# Exploring a minibinder for a NarL/FixJ response regulator

The target is a DNA-binding NarL/FixJ family response regulator from Actinomycetes, possibly just one domain of it.

Target sequence: MASLTERETEVLACLGEGMTNGQIAGRLCLSEATVKGHVSRLLEKLGCDNRTRAGLLAYEAGLR

Starting binder: SSPAESLRRLKNALKKAKIILRFAVEGANGTDDPDEIRNILNYGDRQMDKVVARFEASGPSKKQKKAVKKFAKKAKKKFKKLKKR

Computed backbone of the complex, before any changes:
């Protein structure tokens, strides 16, 4: 499994807080399109088929 | 088990159930892709079933079991409603 980049890790932590792409974009000062790209790549790296699963994994791991 | 430990298990079960509901609803509302919406809500439904089963296996009182089942039933109804859109 490929490791997450620093930005992907930040986005994953935000997913663990239950944030939308718009909220993440505002928090990290990125466009929503850029956030969607990060979400797509981190889901592939984690083997998750949806963002809610990734968010719950992050929540359980204490990344929130 | 002690009454404090039993209460802690109830609080943890309800907290996890509320988080599953929140993340599934927010995830489903954050996309227009029908396949992704269905996957998120089905996942939330399965996770809700797991929370109920694990909590019931811990030996809760009848009142505690009812409280968790009531929350889970409400959440599953919400998932079903969102899947119909």
């Amino acid at each position: 499994m490929a490791s997450l980049t620093e930005r992907e890790t930040e986005v994953l932590a935000c997913l663990g807080e239950g944030m939308t792409n718009g909220q993440i974009a505002g928090r990290l000062c990125l466009s929503e399109a850029t956030v969607k790209g990060h979400v797509s790549r981190l889901l592939e790296k984690l083997g998750c088929d949806n963002r809610t699963r990734a968010g719950l994994l992050a929540y359980e791991a204490g990344l929130r | 088990s002690s009454p404090a430990e039993s209460l802690r298990r109830l609080k943890n079960a309800l907290k996890k159930a509320k988080i599953i509901l929140r993340f599934a609803v927010e995830g489903a509302n954050g996309t227009d892709d029908p396949d992704e919406i269905r996957n998120i809500l089905n996942y939330g439904d399965r996770q809700m079933d797991k929370v109920v089963a694990r909590f019931e296996a811990s030996g809760p009182s009848k009142k505690q079991k009812k409280a968790v089942k009531k929350f889970a039933k409400k959440a599953k109804k919400k998932f079903k409603k969102l899947k119909k859109r």

All structures and binding outcomes here come from computation, not measurement.

## Side chains along the binder's two helices

What happens with I19V and E26Q, both in the binder's helix 1?

Prediction: The variant is predicted to bind more tightly than the starting design, and becomes the parent. Valine, one carbon smaller than isoleucine, still rests against target Y59. Position 26 loses its negative charge and continues to graze target G18, while binder R22 loses a hydrogen bond to the backbone of target E17. These contacts don't explain the gain, and neither mutation can be credited alone.

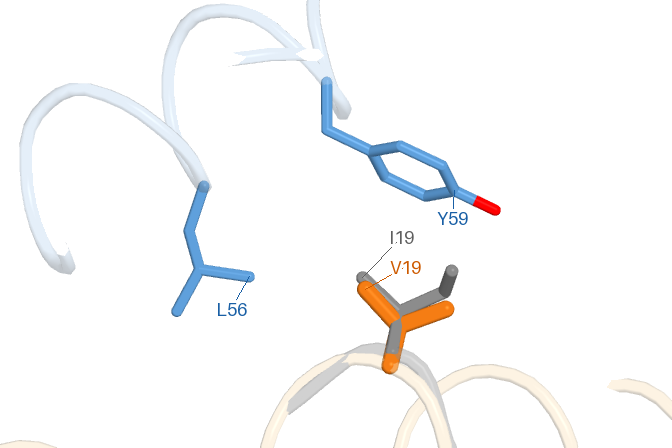
I19V near target L56 and Y59, with the old side chain gray, the new one orange and target residues blue. Dashes in these pictures mark polar contacts in a single prediction; some don't hold up in repeat predictions, and the text doesn't count them.

How does I40L, in helix 2, fare?

Prediction: It scores below the parent and is dropped. Isoleucine lies against target N50 and T52, but leucine, which branches farther from the backbone, reaches only N50. Losing T52 may outweigh the new packing and hydrogen bond between binder Q26 and target G18.

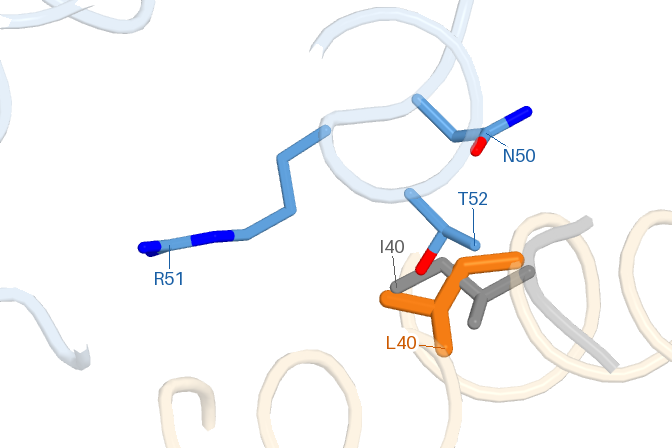
I40L beside target N50, R51 and T52.

What about V19I and A24G in helix 1, with Y43E in helix 2?

Prediction: Predicted binding is greatly reduced, so the parent stays. The variant has no reliable placement on the target. V19I merely restores the starting residue, making the others likelier suspects. Glycine can loosen the helix where A24 brushes target T52, and glutamate replaces a ring that covers target T52, R53 and L56 with a smaller, charged group.

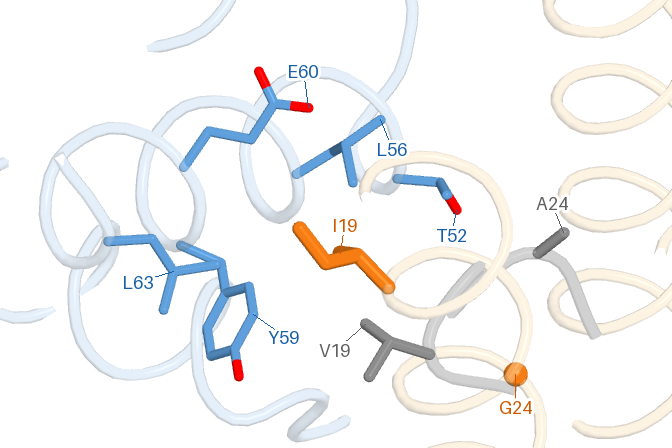
V19I and A24G with target T52, L56, Y59, E60 and L63.

What does E36P do in helix 2?

Prediction: This mutation is predicted to be very harmful and is discarded. Binder E36 makes only glancing contact with target R51, yet with proline the complex has no dependable arrangement. Proline may disturb the helix, or the lost negative charge near R51 may matter.

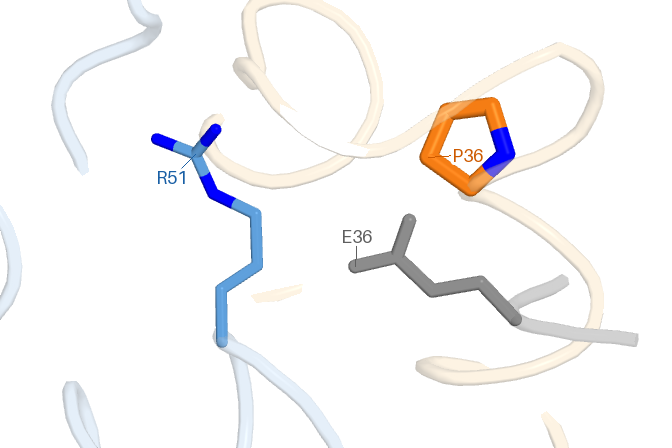
E36P near target R51, with the variant laid onto the parent's pose.

## The middle of helix 1

What if binder F23 becomes asparagine, F23N?

Prediction: The variant is predicted to bind much more tightly, and is the new parent. Phenylalanine spreads across target G16, E17, G18, G55, L56 and Y59, with a backbone hydrogen bond to T52. Asparagine instead hydrogen-bonds to target R51 and the backbone of L15, nestling against R51 and T52.

The whole binder shifts. Its N12 gains a backbone hydrogen bond to target Y59, and its K15 meets target E17 and hydrogen-bonds to that residue's backbone. Binder V19 leaves target Y59, and binder I40 gives up its packing against target N50 and T52. A small amide with well-placed partners seems to seat the helix better than a broad hydrophobic ring.

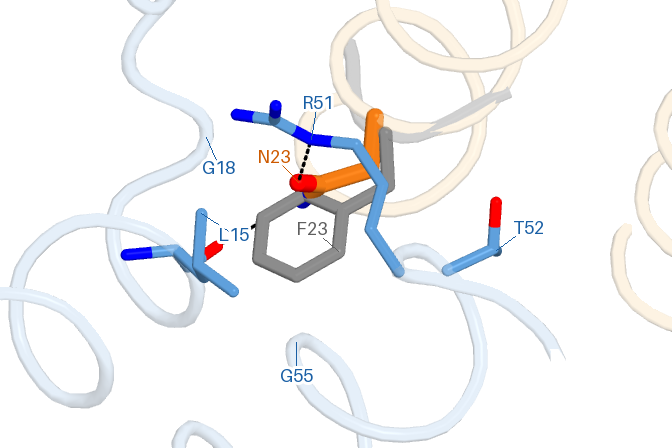
F23N among target L15, G18, R51, T52 and G55, with the old binder laid onto the new pose.

## Around helix 1 and along helix 2

How does N12F, earlier in helix 1, compare?

Prediction: Predicted binding is reduced, and the parent stands. Phenylalanine leans on target Y59, but the backbone hydrogen bond from position 12 disappears, as does the one between binder K15 and target E17. In this variant, the added packing apparently fails to repay those losses.

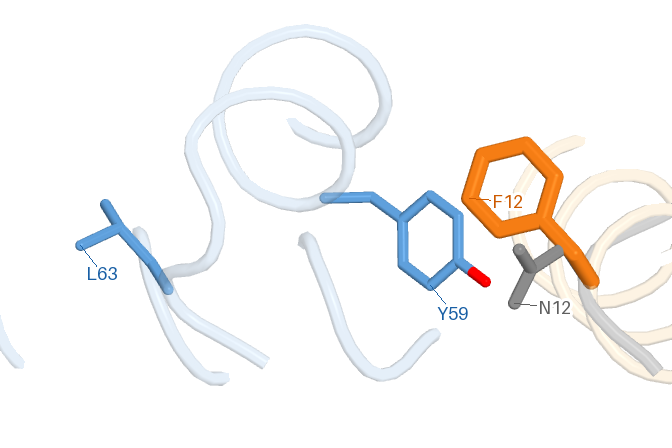
N12F next to target Y59 and L63.

Does K50R, in helix 2, make a difference?

Prediction: It is predicted to be harmless but no improvement, so it is not kept. Both side chains are positive, and neither has a lasting contact with the target.

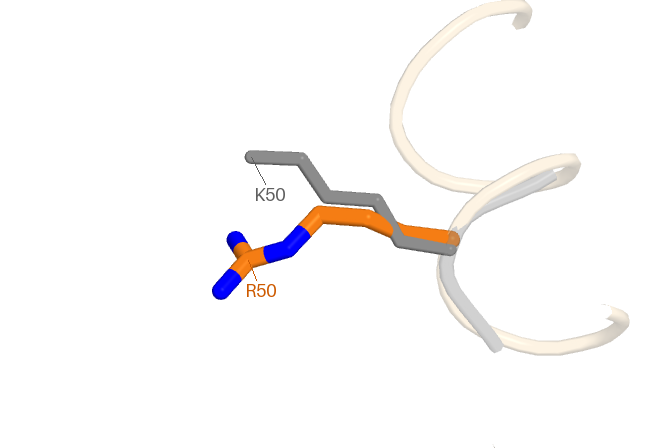
K50R, with no target residue close enough to draw.

What comes of pairing N12V with I20L in helix 1?

Prediction: The pair scores far below the parent and is set aside. V12 only skims target Y59, without the backbone hydrogen bond. I20 sits against target T52 and L56, whereas leucine keeps only L56. Binder V19 gains contact with target G16, seemingly too little to compensate. Either mutation could be responsible, though the lost T52 contact echoes I40L.

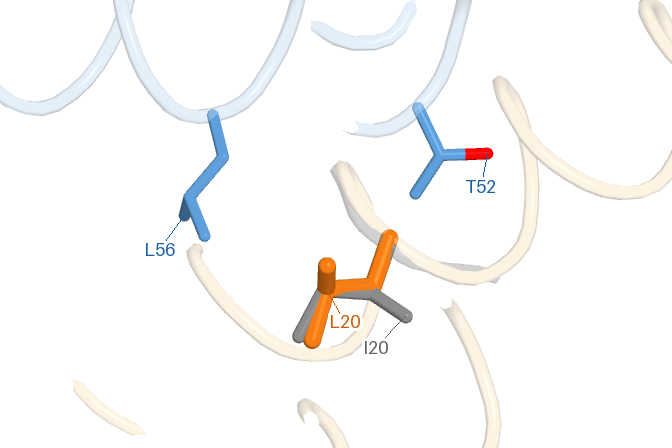
I20L beside target T52 and L56.

And N12F together with G30D in helix 1 and E56D in helix 2?

Prediction: This variant is predicted to bind more tightly, and all three mutations pass into the new parent. G30 hardly reaches target K36. Aspartate lies against it, hydrogen-bonds to target N21 and forms a salt bridge with target R51, placing a negative charge beside two positive side chains.

F12 keeps the backbone hydrogen bond to target Y59 this time, although binder K15 again loses its bond to target E17. Binder position 56 has no persistent contact before or after. Since N12F alone is predicted to be harmful, G30D is the likeliest source of the gain, but it is never tested alone.

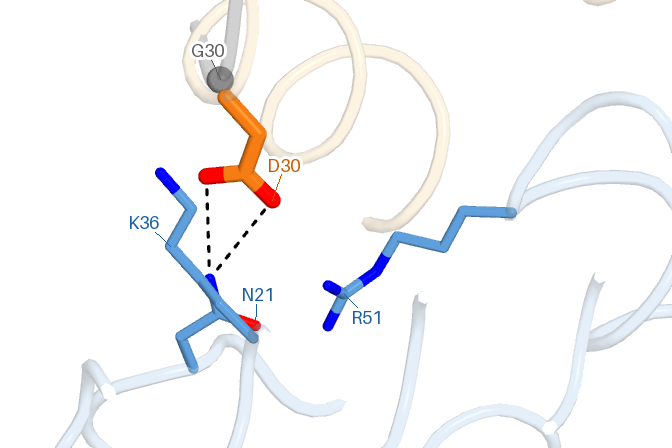
G30D with target N21, K36 and R51.

What is the effect of R54Y in helix 2?

Prediction: Predicted binding is essentially unchanged, and the parent is retained. Neither arginine nor tyrosine engages the target consistently, which probably explains why trading a charge for a ring matters so little.

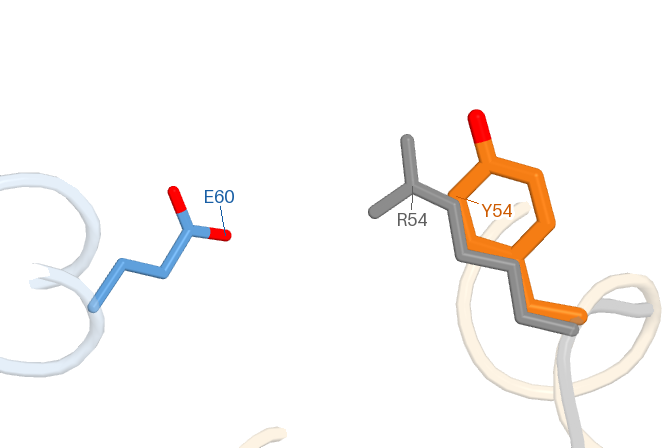
R54Y, with target E60 nearby.

## The helix faces toward target R51 and L56

How do V19T, G27Y and D30T work out in helix 1?

Prediction: Together they are predicted to be very harmful and are not adopted. No convincing bound structure emerges. V19T puts a hydroxyl where valine meets target G55 and Y59. G27Y adds a large ring where glycine just grazes target R51, possibly crowding it. D30T removes the charge behind the salt bridge to R51. Any of these could contribute.

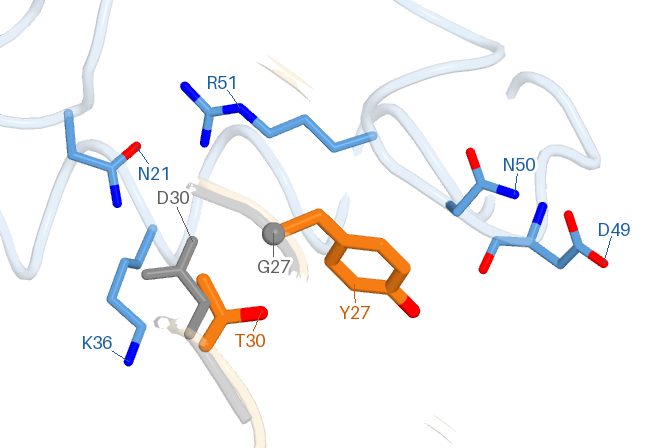
G27Y and D30T near target N21, K36, N50 and R51, with the variant laid onto the parent's pose.

What does R22Q change in helix 1?

Prediction: The variant scores about level with the parent, which stays in place. Glutamine rests against target G18 just as arginine does, suggesting that this contact needs no positive charge.

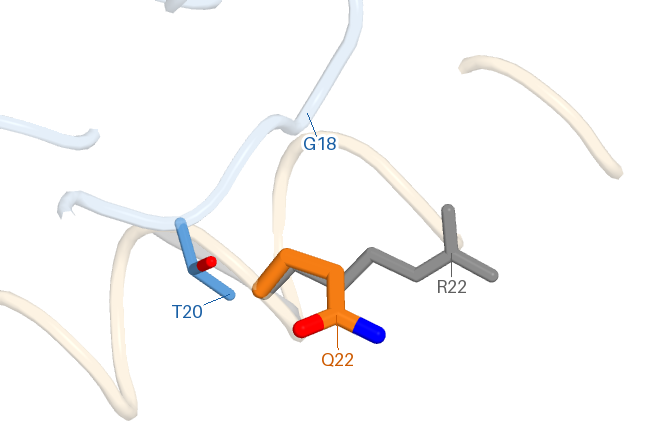
R22Q beside target G18 and T20.

What follows from K15Y in helix 1, plus Y43L and Q47L in helix 2?

Prediction: The variant is predicted to bind much more weakly and is left behind. Several contacts actually grow: Y15 adds target E17 to Y59, L47 adds target T52 to L56, and binder F12 and V19 reach target L63 and L56, respectively.

However, L43 keeps only target N50 and R53, losing tyrosine's contact with T52. Binder K16 comes away from target L56, and binder R46 ends up near target R53, where like charges may repel. These costs may outweigh the extra packing, but no single mutation can be blamed.

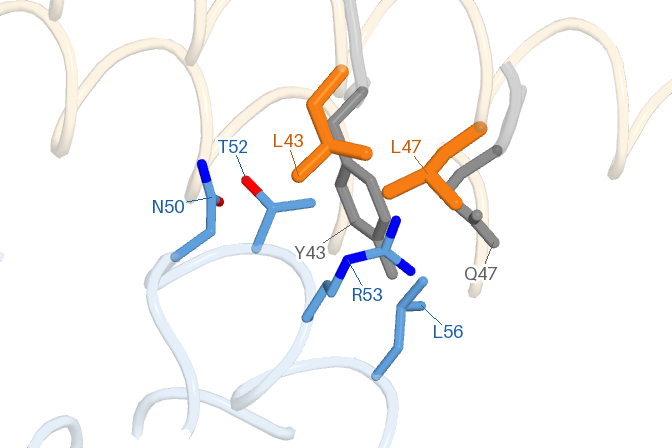
Y43L and Q47L with target N50, T52, R53 and L56.

Where do N23H and D30P in helix 1, with I40W in helix 2, lead?

Prediction: Predicted binding falls sharply, and none is carried forward. The binder's position becomes uncertain. Histidine is bulkier than N23 and may not reproduce its hydrogen bonds to target L15 and R51. Proline removes the carboxylate that meets target N21, K36 and R51, and may bend the helix. Tryptophan adds considerable bulk where I40 only brushes target N50.

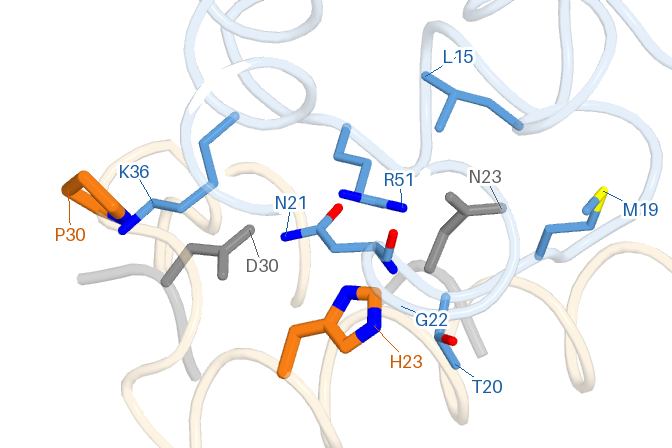
N23H and D30P near target L15, N21, K36 and R51, with the variant laid onto the parent's pose.

How does helix 1 respond to I20K and Q26V?

Prediction: The variant scores far below the parent and is dropped. It finds no trustworthy docking position. Lysine brings a charge to the spot where I20 covers target T52 and L56. In this parent, Q26 lies against target N21 and R51 and hydrogen-bonds to the N21 backbone, which valine's side chain cannot do. Either change could be costly.

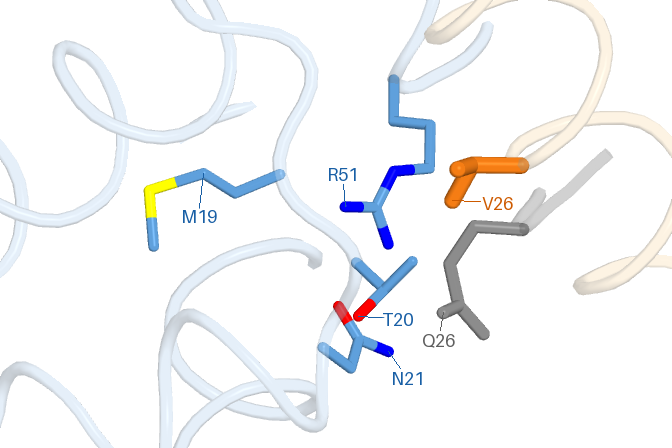
Q26V near target M19, T20, N21 and R51.

What about R22Q and N23P in helix 1, alongside I40V in helix 2?

Prediction: The combination is predicted to bind much more weakly, leaving the parent in place. The modelled complex is again unreliable. R22Q alone is predicted to be harmless, and I40V trims a residue with only marginal contact to target N50. N23P is therefore the main suspect: it removes the amide that bonds to target L15 and R51 and puts proline within a helix.

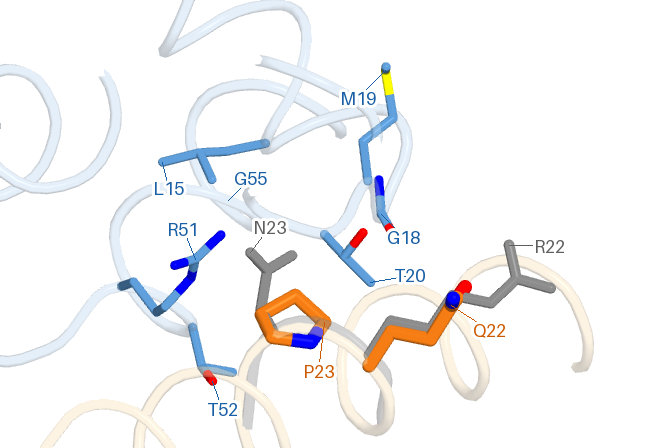
N23P and R22Q among target L15, G18, R51, T52 and G55.

## The interface as a whole

The best design carries N12F, I19V, F23N, E26Q, G30D and E56D. It is predicted to bind much more tightly than the starting design, with a confidently modelled interface.

Final binder: SSPAESLRRLKFALKKAKVILRNAVQGANDTDDPDEIRNILNYGDRQMDKVVARFDASGPSKKQKKAVKKFAKKAKKKFKKLKKR

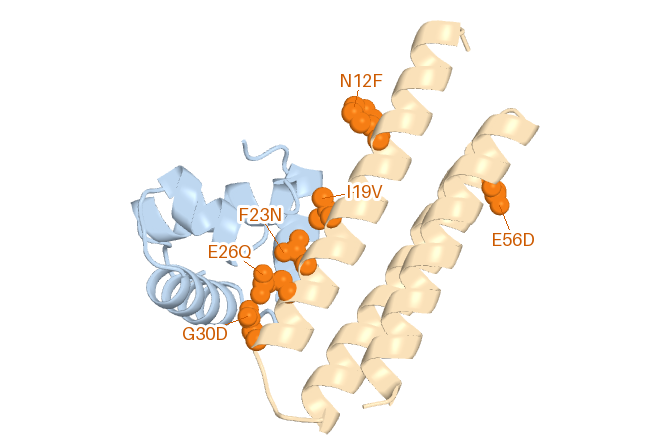
The final complex, with the target pale blue, the binder pale orange and side chains that differ from the start as orange spheres.

The predictions favor a polar cluster around target R51. The clearest evidence is for asparagine at binder position 23, bonding to R51 and the target's L15 backbone. Glutamine at 26 and aspartate at 30 extend the cluster to target N21, with the aspartate also meeting K36 and R51, though neither is tested alone.

Beside this cluster, the predictions favor nonpolar cover for target T52, G55, L56 and Y59, supplied by binder V19, I20 and the ring of Y43, with Q47 also resting on L56. Binder K15 and K16 lie against target Y59, and K16 forms a salt bridge with target E60. At binder position 12, a backbone hydrogen bond to Y59 appears more useful than side-chain packing. Binder positions 22, 50 and 54 tolerate the replacements tried.

The predictions argue against proline in these helices, bulky rings at binder positions 23 or 27, new charges at 20 or 43, and leucine swaps that give up contact with target T52. Many of those warnings come from combined mutations, so they remain inferences.